Target, an archaeal Lrp/AsnC family transcriptional regulator: MAFEDLTEFETRLFEWIRQSDFEEVPWKAARAAKAFKVSVEEVNEALAALTSKIPHNIYVHYEDGAIRISAER

Starting binder, a nanobody (VHH): QVQLVESGGGLVQAGGSLRLSCAASGFTSSFDAMAWFRRAPGKEREFVAAIIVSIDITFYTDSVKGRFTISRDHAKNTVSLQMNSLRPEDTAVYYCATEDDEIDKRYWGQGTRVTVSA

A model of the two together, with the target as the first chain:
């Protein structure tokens, strides 16, 4: 799987995550949903697609009761 | 209102198995991470397992790895904890928990008691 397999929204979400500090600030899908004016379900589907399509470029873990995410090219 | 309801606790002999369930309802926003914590008598609540349901990634505390499995039931909006090879030190009240996607608030269930007899 490669970056060219990302949809337009998935690409935008990846870049938004990469430019944000969601390792330090807990991931909240609703924040992305508000920023992109989409549903939380659409955000969660896109995040799932990112972890499937580019698994070596997005890192997800659970710490202190919250999701933490980072992204690298 | 957000409600988390645990079920499936009980008394079991060491080496036995139990399956806990956590049903979530009353959410006006999406909740993606669900976790199990436990509180043994005289101890602080400790993390057991978590799942990020949208991407099916799981996490476990070391003492339960290989024995406990967290999973979700897509059809019922529930998260389960399968507990195998139970030990007396697993005796605790088990709580499910989640955090609100919009505000910095964690929700807890009332807990379900698990007693593992030697």
């Amino acid at each position: 799987m490669a970056f060219e397999d990302l949809t337009e929204f998935e690409t935008r979400l990846f870049e938004w995550i990469r430019q944000s500090d969601f390792e330090e600030v807990p991931w909240k899908a609703a924040r992305a949903a508000k920023a992109f004016k989409v549903s939380v379900e659409e955000v969660n589907e896109a995040l799932a697609a990112l972890t499937s399509k580019i698994p070596h470029n997005i890192y997800v873990h659970y710490e202190d009761g919250a999701i933490r995410i980072s992204a690298e090219r | 209102q957000v409600q988390l309801v645990e079920s499936g606790g009980g008394l079991v002999q060491a080496g036995g198995s139990l399956r806990l369930s956590c049903a979530a309802s009353g959410f006006t926003s999406s909740f993606d991470a669900m976790a199990w914590f436990r509180r043994a008598p005289g101890k602080e609540r400790e993390f057991v397992a978590a799942i990020i349901v949208s991407i099916d990634i799981t996490f476990y505390t070391d003492s339960v790895k290989g024995r406990f499995t967290i999973s979700r039931d897509h059809a019922k909006n529930t998260v389960s904890l399968q507990m195998n090879s139970l030990r007396p030190e697993d005796t605790a009240v088990y709580y499910c928990a989640t955090e609100d996607d919009e505000i910095d608030k964690r929700y807890w269930g009332q807990g379900t008691r698990v007693t593992v007899s030697a």

The site spans target helices (N44, L47, A48), strands (V60 to Y62, A66, I67) and loops (W27, K28, G65). The binder's CDR2 lies across helix and strand, CDR1 and the framework meet the strands, and CDR3 reaches the loops. Numbering is sequential along each chain and follows no antibody scheme. All structures are modeled, and the effects on binding are estimates that no experiment has tested.

Each candidate is compared with the baseline, the best design so far. Residues belong to the binder unless marked as the target's.

What does R106->Y do? In CDR3, R106 hydrogen-bonds to the backbone of target D64 and rests against target G65.

Prediction: Computed binding goes down, and the starting design remains the baseline. The candidate has no reliable pose, so its contacts are unknown. A rigid ring may fit this turn less easily than a flexible polar chain.

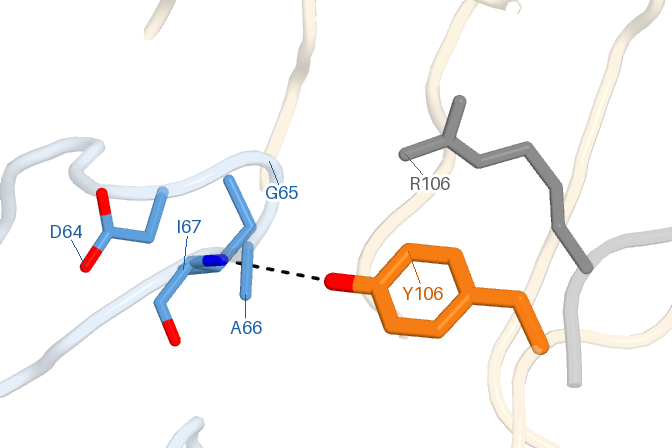
R106->Y near target D64, G65, A66 and I67, with the old side chain gray, the new one orange and target residues blue. Only one of the repeated predictions is pictured each time, with dashes for its possible hydrogen bonds; the text goes by what most predictions agree on, which may be fewer bonds.

How does E99->R fare? E99, also in CDR3, forms a salt bridge with target K28.

Prediction: The substitution is expected to hurt, so E99 stays. The binder cannot be placed with confidence, but swapping an acid for a base beside a lysine plausibly turns attraction into repulsion.

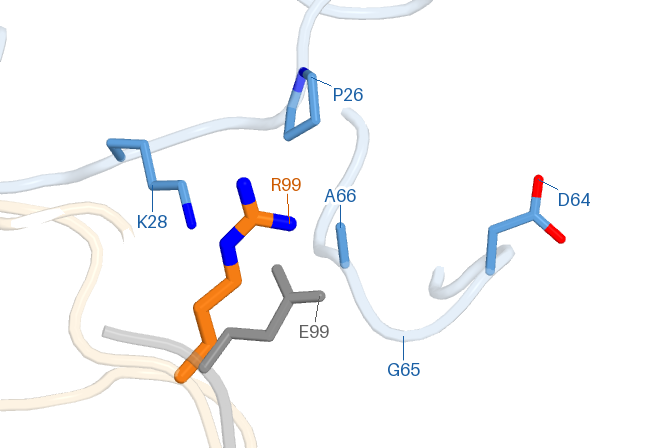
E99->R laid onto the baseline pose, near target K28, D64 and G65.

What follows from D32->S? In CDR1, D32 only grazes target N44.

Prediction: Computed binding goes up sharply, and this candidate becomes the baseline. S32 makes no consistent contact with the target. Elsewhere, E99 gains packing against target A66, while I55 loses it with target L47. These small shifts do not explain so large a gain.

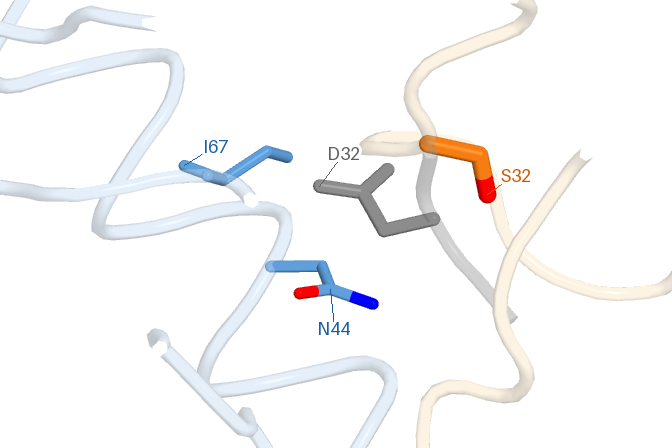
D32->S with target N44 and I67.

What is the effect of I55->F? In this baseline, I55 of CDR2 sits against the helix at target A48 and T51.

Prediction: It is predicted to diminish binding greatly and is dropped. No dependable pose emerges. The helix surface may suit a compact aliphatic side chain better than a broad ring.

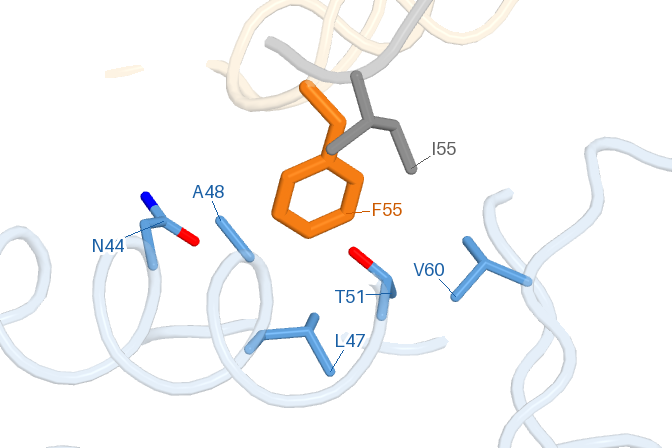
I55->F beside target N44, L47, A48 and T51.

What happens with I52->Y + I103->W + R106->Q? I52 in CDR2 contacts target V60 and I67. In CDR3, I103 brushes target K28, and R106 lies against target G65, hydrogen-bonding to its backbone.

Prediction: The predicted effect is positive, and all three substitutions enter the baseline. The pose shifts. Y52 hydrogen-bonds to target W27 and N44 and packs against both, as well as target L47 and I67. S54 gains a hydrogen bond to target N44, and I55 gains packing with target N44 and L47. W103 and Q106 only skim target K28 and G65, respectively. Tyrosine's ring and hydroxyl seem well matched to this partly polar, partly hydrophobic patch, but this candidate cannot separate the three contributions.

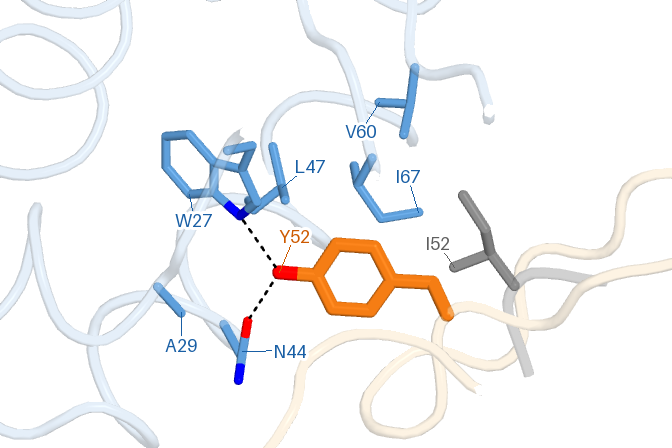
I52->Y among target W27, N44, L47, V60 and I67.

How does I57->Y compare? I57 in CDR2 leans on target V60.

Prediction: This substitution is expected to hurt badly, and I57 is kept. Y57 still meets target V60 and also reaches target T51. However, A33 loses its packing with target Y62, and D100 loses its backbone hydrogen bond to target K28. The larger ring may gain its local contact by unsettling the binder elsewhere.

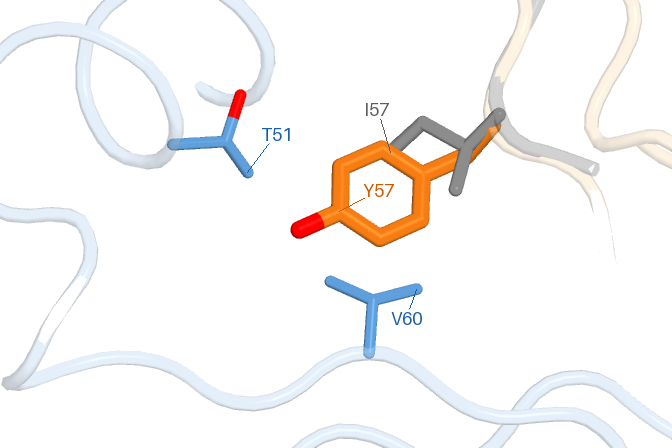
I57->Y with target T51 and V60.

What comes of Y52->L + E99->D + W103->T? Y52 hydrogen-bonds to target W27 and N44 and also contacts target L47 and I67. E99 now only grazes target K28, G65 and A66, and W103 brushes target K28.

Prediction: Computed binding goes down steeply, so none of the three is kept. L52 retains only the contact with target I67, and D99 skims target G65. T103 makes a backbone hydrogen bond to target K28, while D101 loses contact with target A30. Losing the tyrosine's hydrogen bonds and reach is a likely cost, though the shorter acid at 99 could also matter.

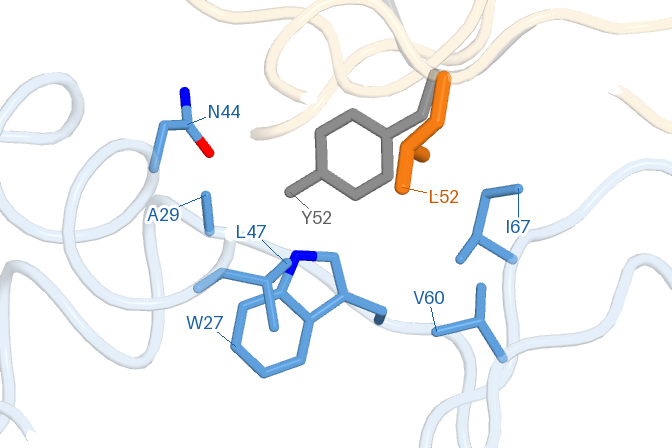
Y52->L among target W27, N44, L47 and I67.

What about I55->L + I57->N + E99->M? I55 rests on target N44, L47 and A48, and I57 on target V60. E99 lightly touches target K28, G65 and A66.

Prediction: The predicted effect is strongly negative, and the baseline stands. The pose is too uncertain to interpret. The candidate reshapes one hydrophobic side chain, makes another polar and removes a charge, and any of these could contribute.

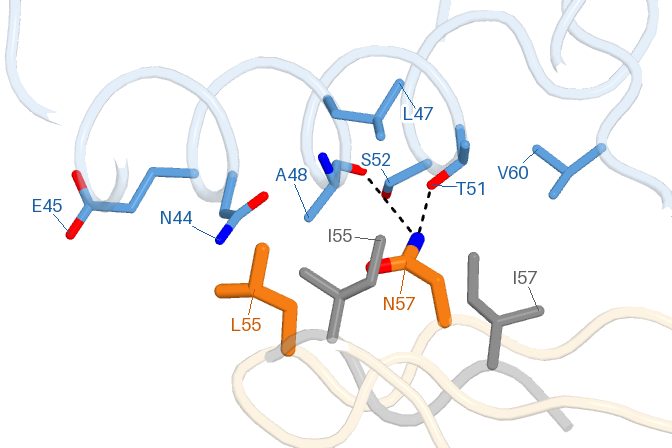
I55->L + I57->N near target N44, L47, A48, T51 and V60.

What does I55->F do in the present baseline? With Y52 in place, I55 lies against target N44, L47 and A48.

Prediction: Again it is predicted to diminish binding greatly, and I55 stays. F55 contacts target L47 and A48 but no longer N44, and I57 comes away from target V60. A similar result in two backgrounds suggests that the ring is too bulky for CDR2 to settle against the helix.

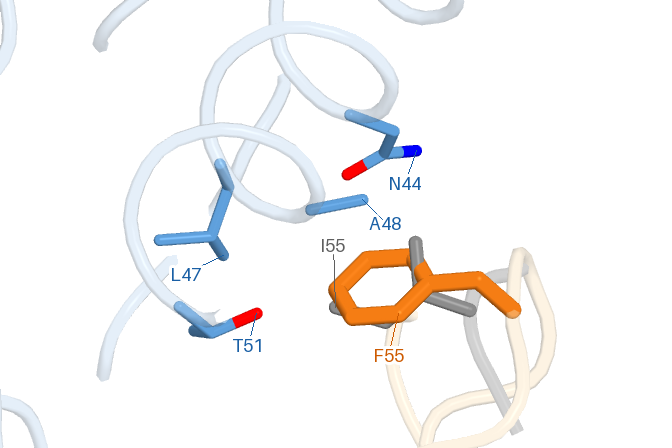
I55->F with target N44, L47, A48 and T51.

How does E99->L fare? E99 has only glancing contact with target K28, G65 and A66.

Prediction: It is expected to hurt severely and is set aside. There is no trustworthy pose to inspect. Leucine is close to glutamate in size but uncharged, so the acid may matter near target K28 even when no steady salt bridge appears.

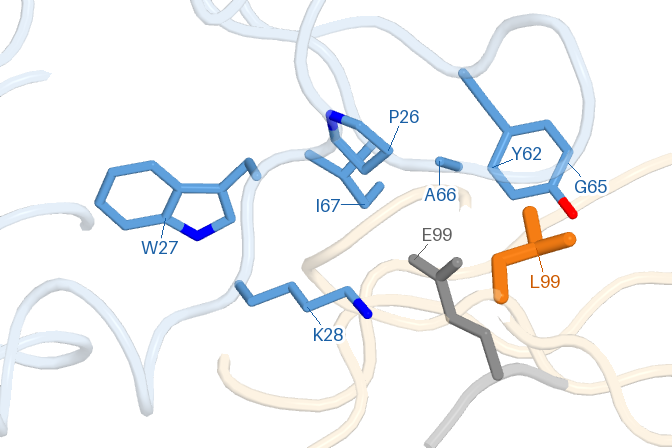
E99->L laid onto the baseline pose, near target K28, Y62, G65 and A66.

What is the effect of S32->D, a return to the starting residue? S32 lightly touches target W27, K28, A29 and I67.

Prediction: The substitution is predicted to boost binding, and D32 joins the baseline. It hydrogen-bonds to the backbone of target A29, while D101 loses contact with target A30. Serine is favored before the substitutions at 52, 103 and 106, and aspartate after them. The shifted pose may bring the carboxylate within reach of a backbone partner it previously lacked.

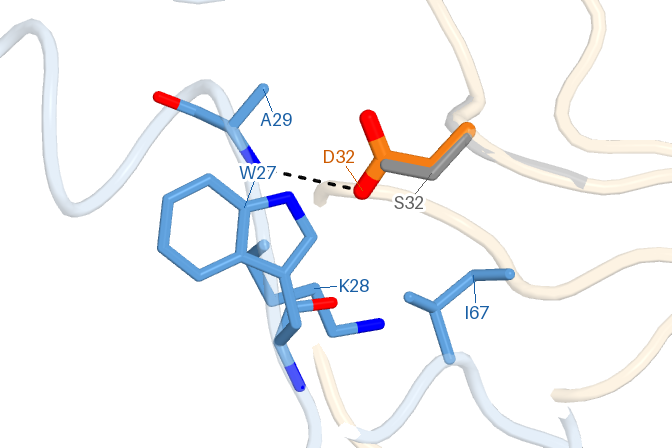
S32->D beside target W27, K28, A29 and I67.

What happens with W103->T? In this baseline, W103 has no lasting contact with the target.

Prediction: Computed binding is essentially unchanged, and the baseline keeps W103. T103 has no regular partner either, although D101 regains contact with target A30. The position appears to contribute little in this pose. That also points toward the substitutions at 52 and 99 as the source of the loss with Y52->L + E99->D + W103->T.

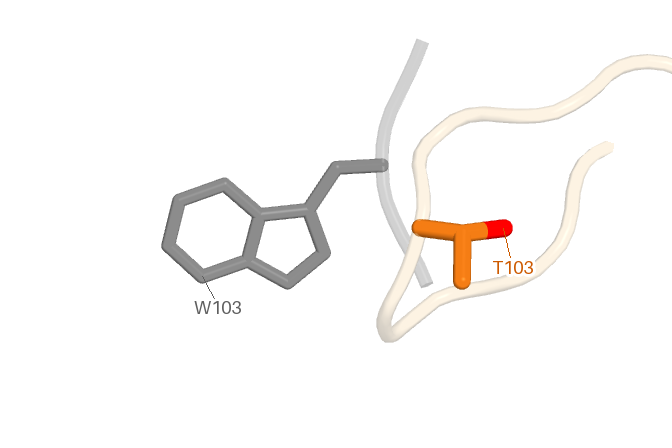
W103->T, with no target residue close enough to be drawn.

What follows from A35->L? A35 in CDR1 sits against the ring of target Y62.

Prediction: The predicted effect is large and negative, so A35 remains. The candidate yields no reliable placement. In the baseline, A33, F37, F47, A50 and F59 also surround target Y62, and leucine probably takes up space that the ring needs.

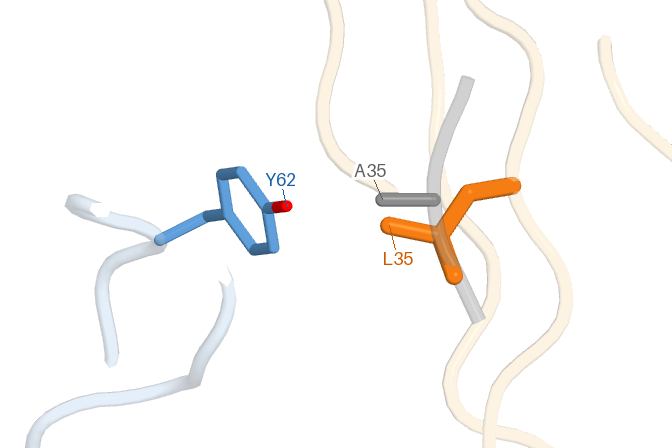
A35->L next to target Y62.

How does E99->F compare? In the current baseline, E99 forms a salt bridge with target K28.

Prediction: Computed binding goes down a long way, and E99 is retained. The new contacts cannot be read with confidence. Phenylalanine joins arginine and leucine as an unfavorable single substitution here, consistent with a need for negative charge near the target's lysine.

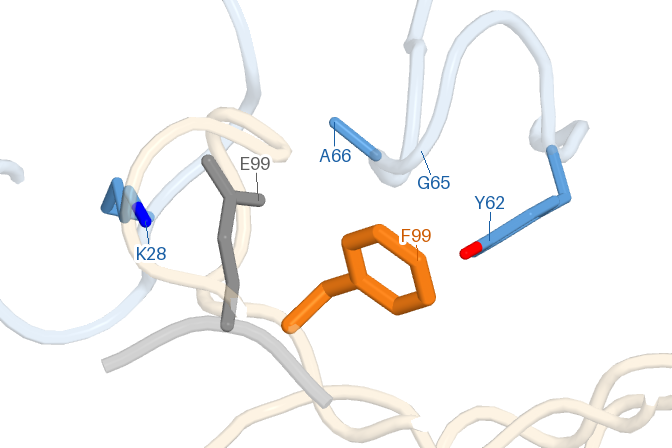
E99->F laid onto the baseline pose, near target K28, Y62, G65 and A66.

What does F59->L do? F59 in CDR2 spans the strands at target V60, H61, Y62 and I67.

Prediction: It is predicted to diminish binding and is not carried forward. L59 keeps target V60, H61 and Y62 but misses target I67. A33 loses packing with target Y62, and S54 with target N44. In exchange, E99 meets target A66, and Q106 contacts target G65 and hydrogen-bonds to target Y62. These gains apparently do not make up for the coverage of a broad, flat ring.

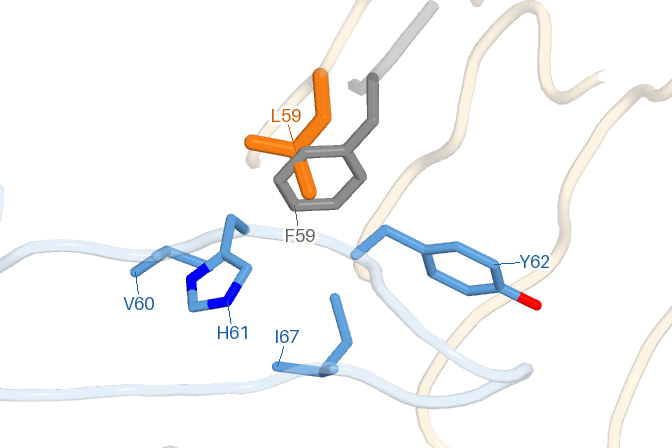
F59->L against target V60, H61, Y62 and I67.

What comes of Y52->H? Y52 packs among target W27, N44, L47 and I67, hydrogen-bonding to the first two.

Prediction: The substitution is expected to hurt, and Y52 stays. H52 contacts only target I67, and both hydrogen bonds disappear. Although aromatic and polar, histidine is probably too short to bridge the patch. This single substitution supports a contribution from the tyrosine itself.

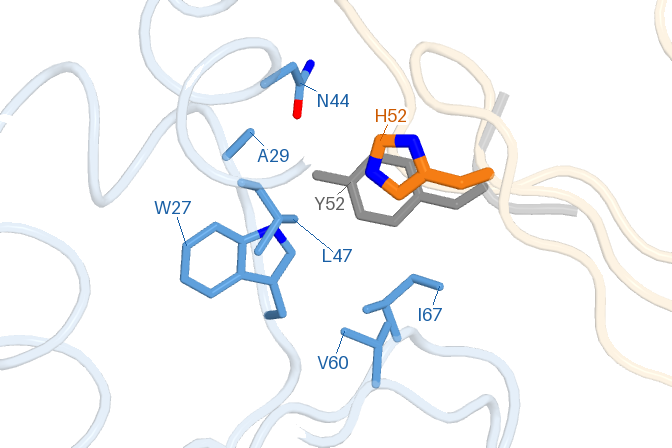
Y52->H among target W27, N44, L47 and I67.

The best design overall carries I52->Y + I103->W + R106->Q, with position 32 back at its original aspartate. Its predicted binding is far better than that of the starting design, and its interface is modeled with confidence.

Final sequence: QVQLVESGGGLVQAGGSLRLSCAASGFTSSFDAMAWFRRAPGKEREFVAAIYVSIDITFYTDSVKGRFTISRDHAKNTVSLQMNSLRPEDTAVYYCATEDDEWDKQYWGQGTRVTVSA

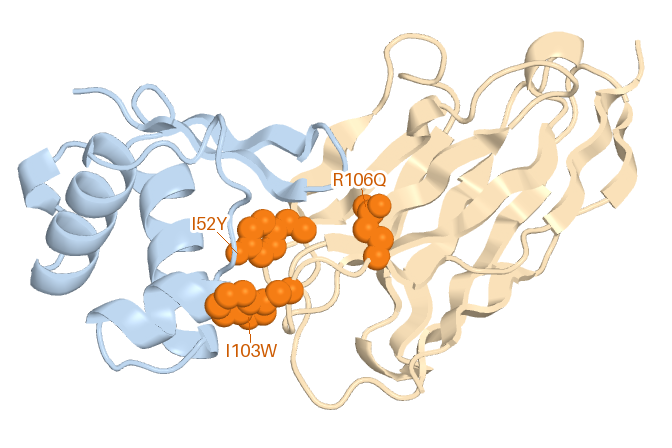
The whole final complex, with the target pale blue, the binder pale orange and the side chains that differ from the start as orange spheres.

Against this target, the predictions favor a CDR2 that links the helix to the strands. Position 52 is best served by tyrosine, long enough to hydrogen-bond to target W27 and N44 while packing against target L47 and I67. S54 adds a hydrogen bond to target N44. Isoleucine is preferred to the aromatic residues tried at 55 and 57, whereas position 59 favors phenylalanine over leucine for covering the strands. Around target Y62, the small A33, A35 and A50 appear to leave room for the ring, with framework F37 and F47 alongside.

The predictions also favor glutamate at 99, facing target K28, and aspartate at 32 once the pose lets it reach the backbone of target A29. Position 103 accepts either tryptophan or threonine, and the separate value of Q106 is unresolved. They disfavor added bulk at 35, 55 or 57, shorter side chains at 52 or 59, a positive or hydrophobic residue at 99 and, at least in the starting design, tyrosine at 106.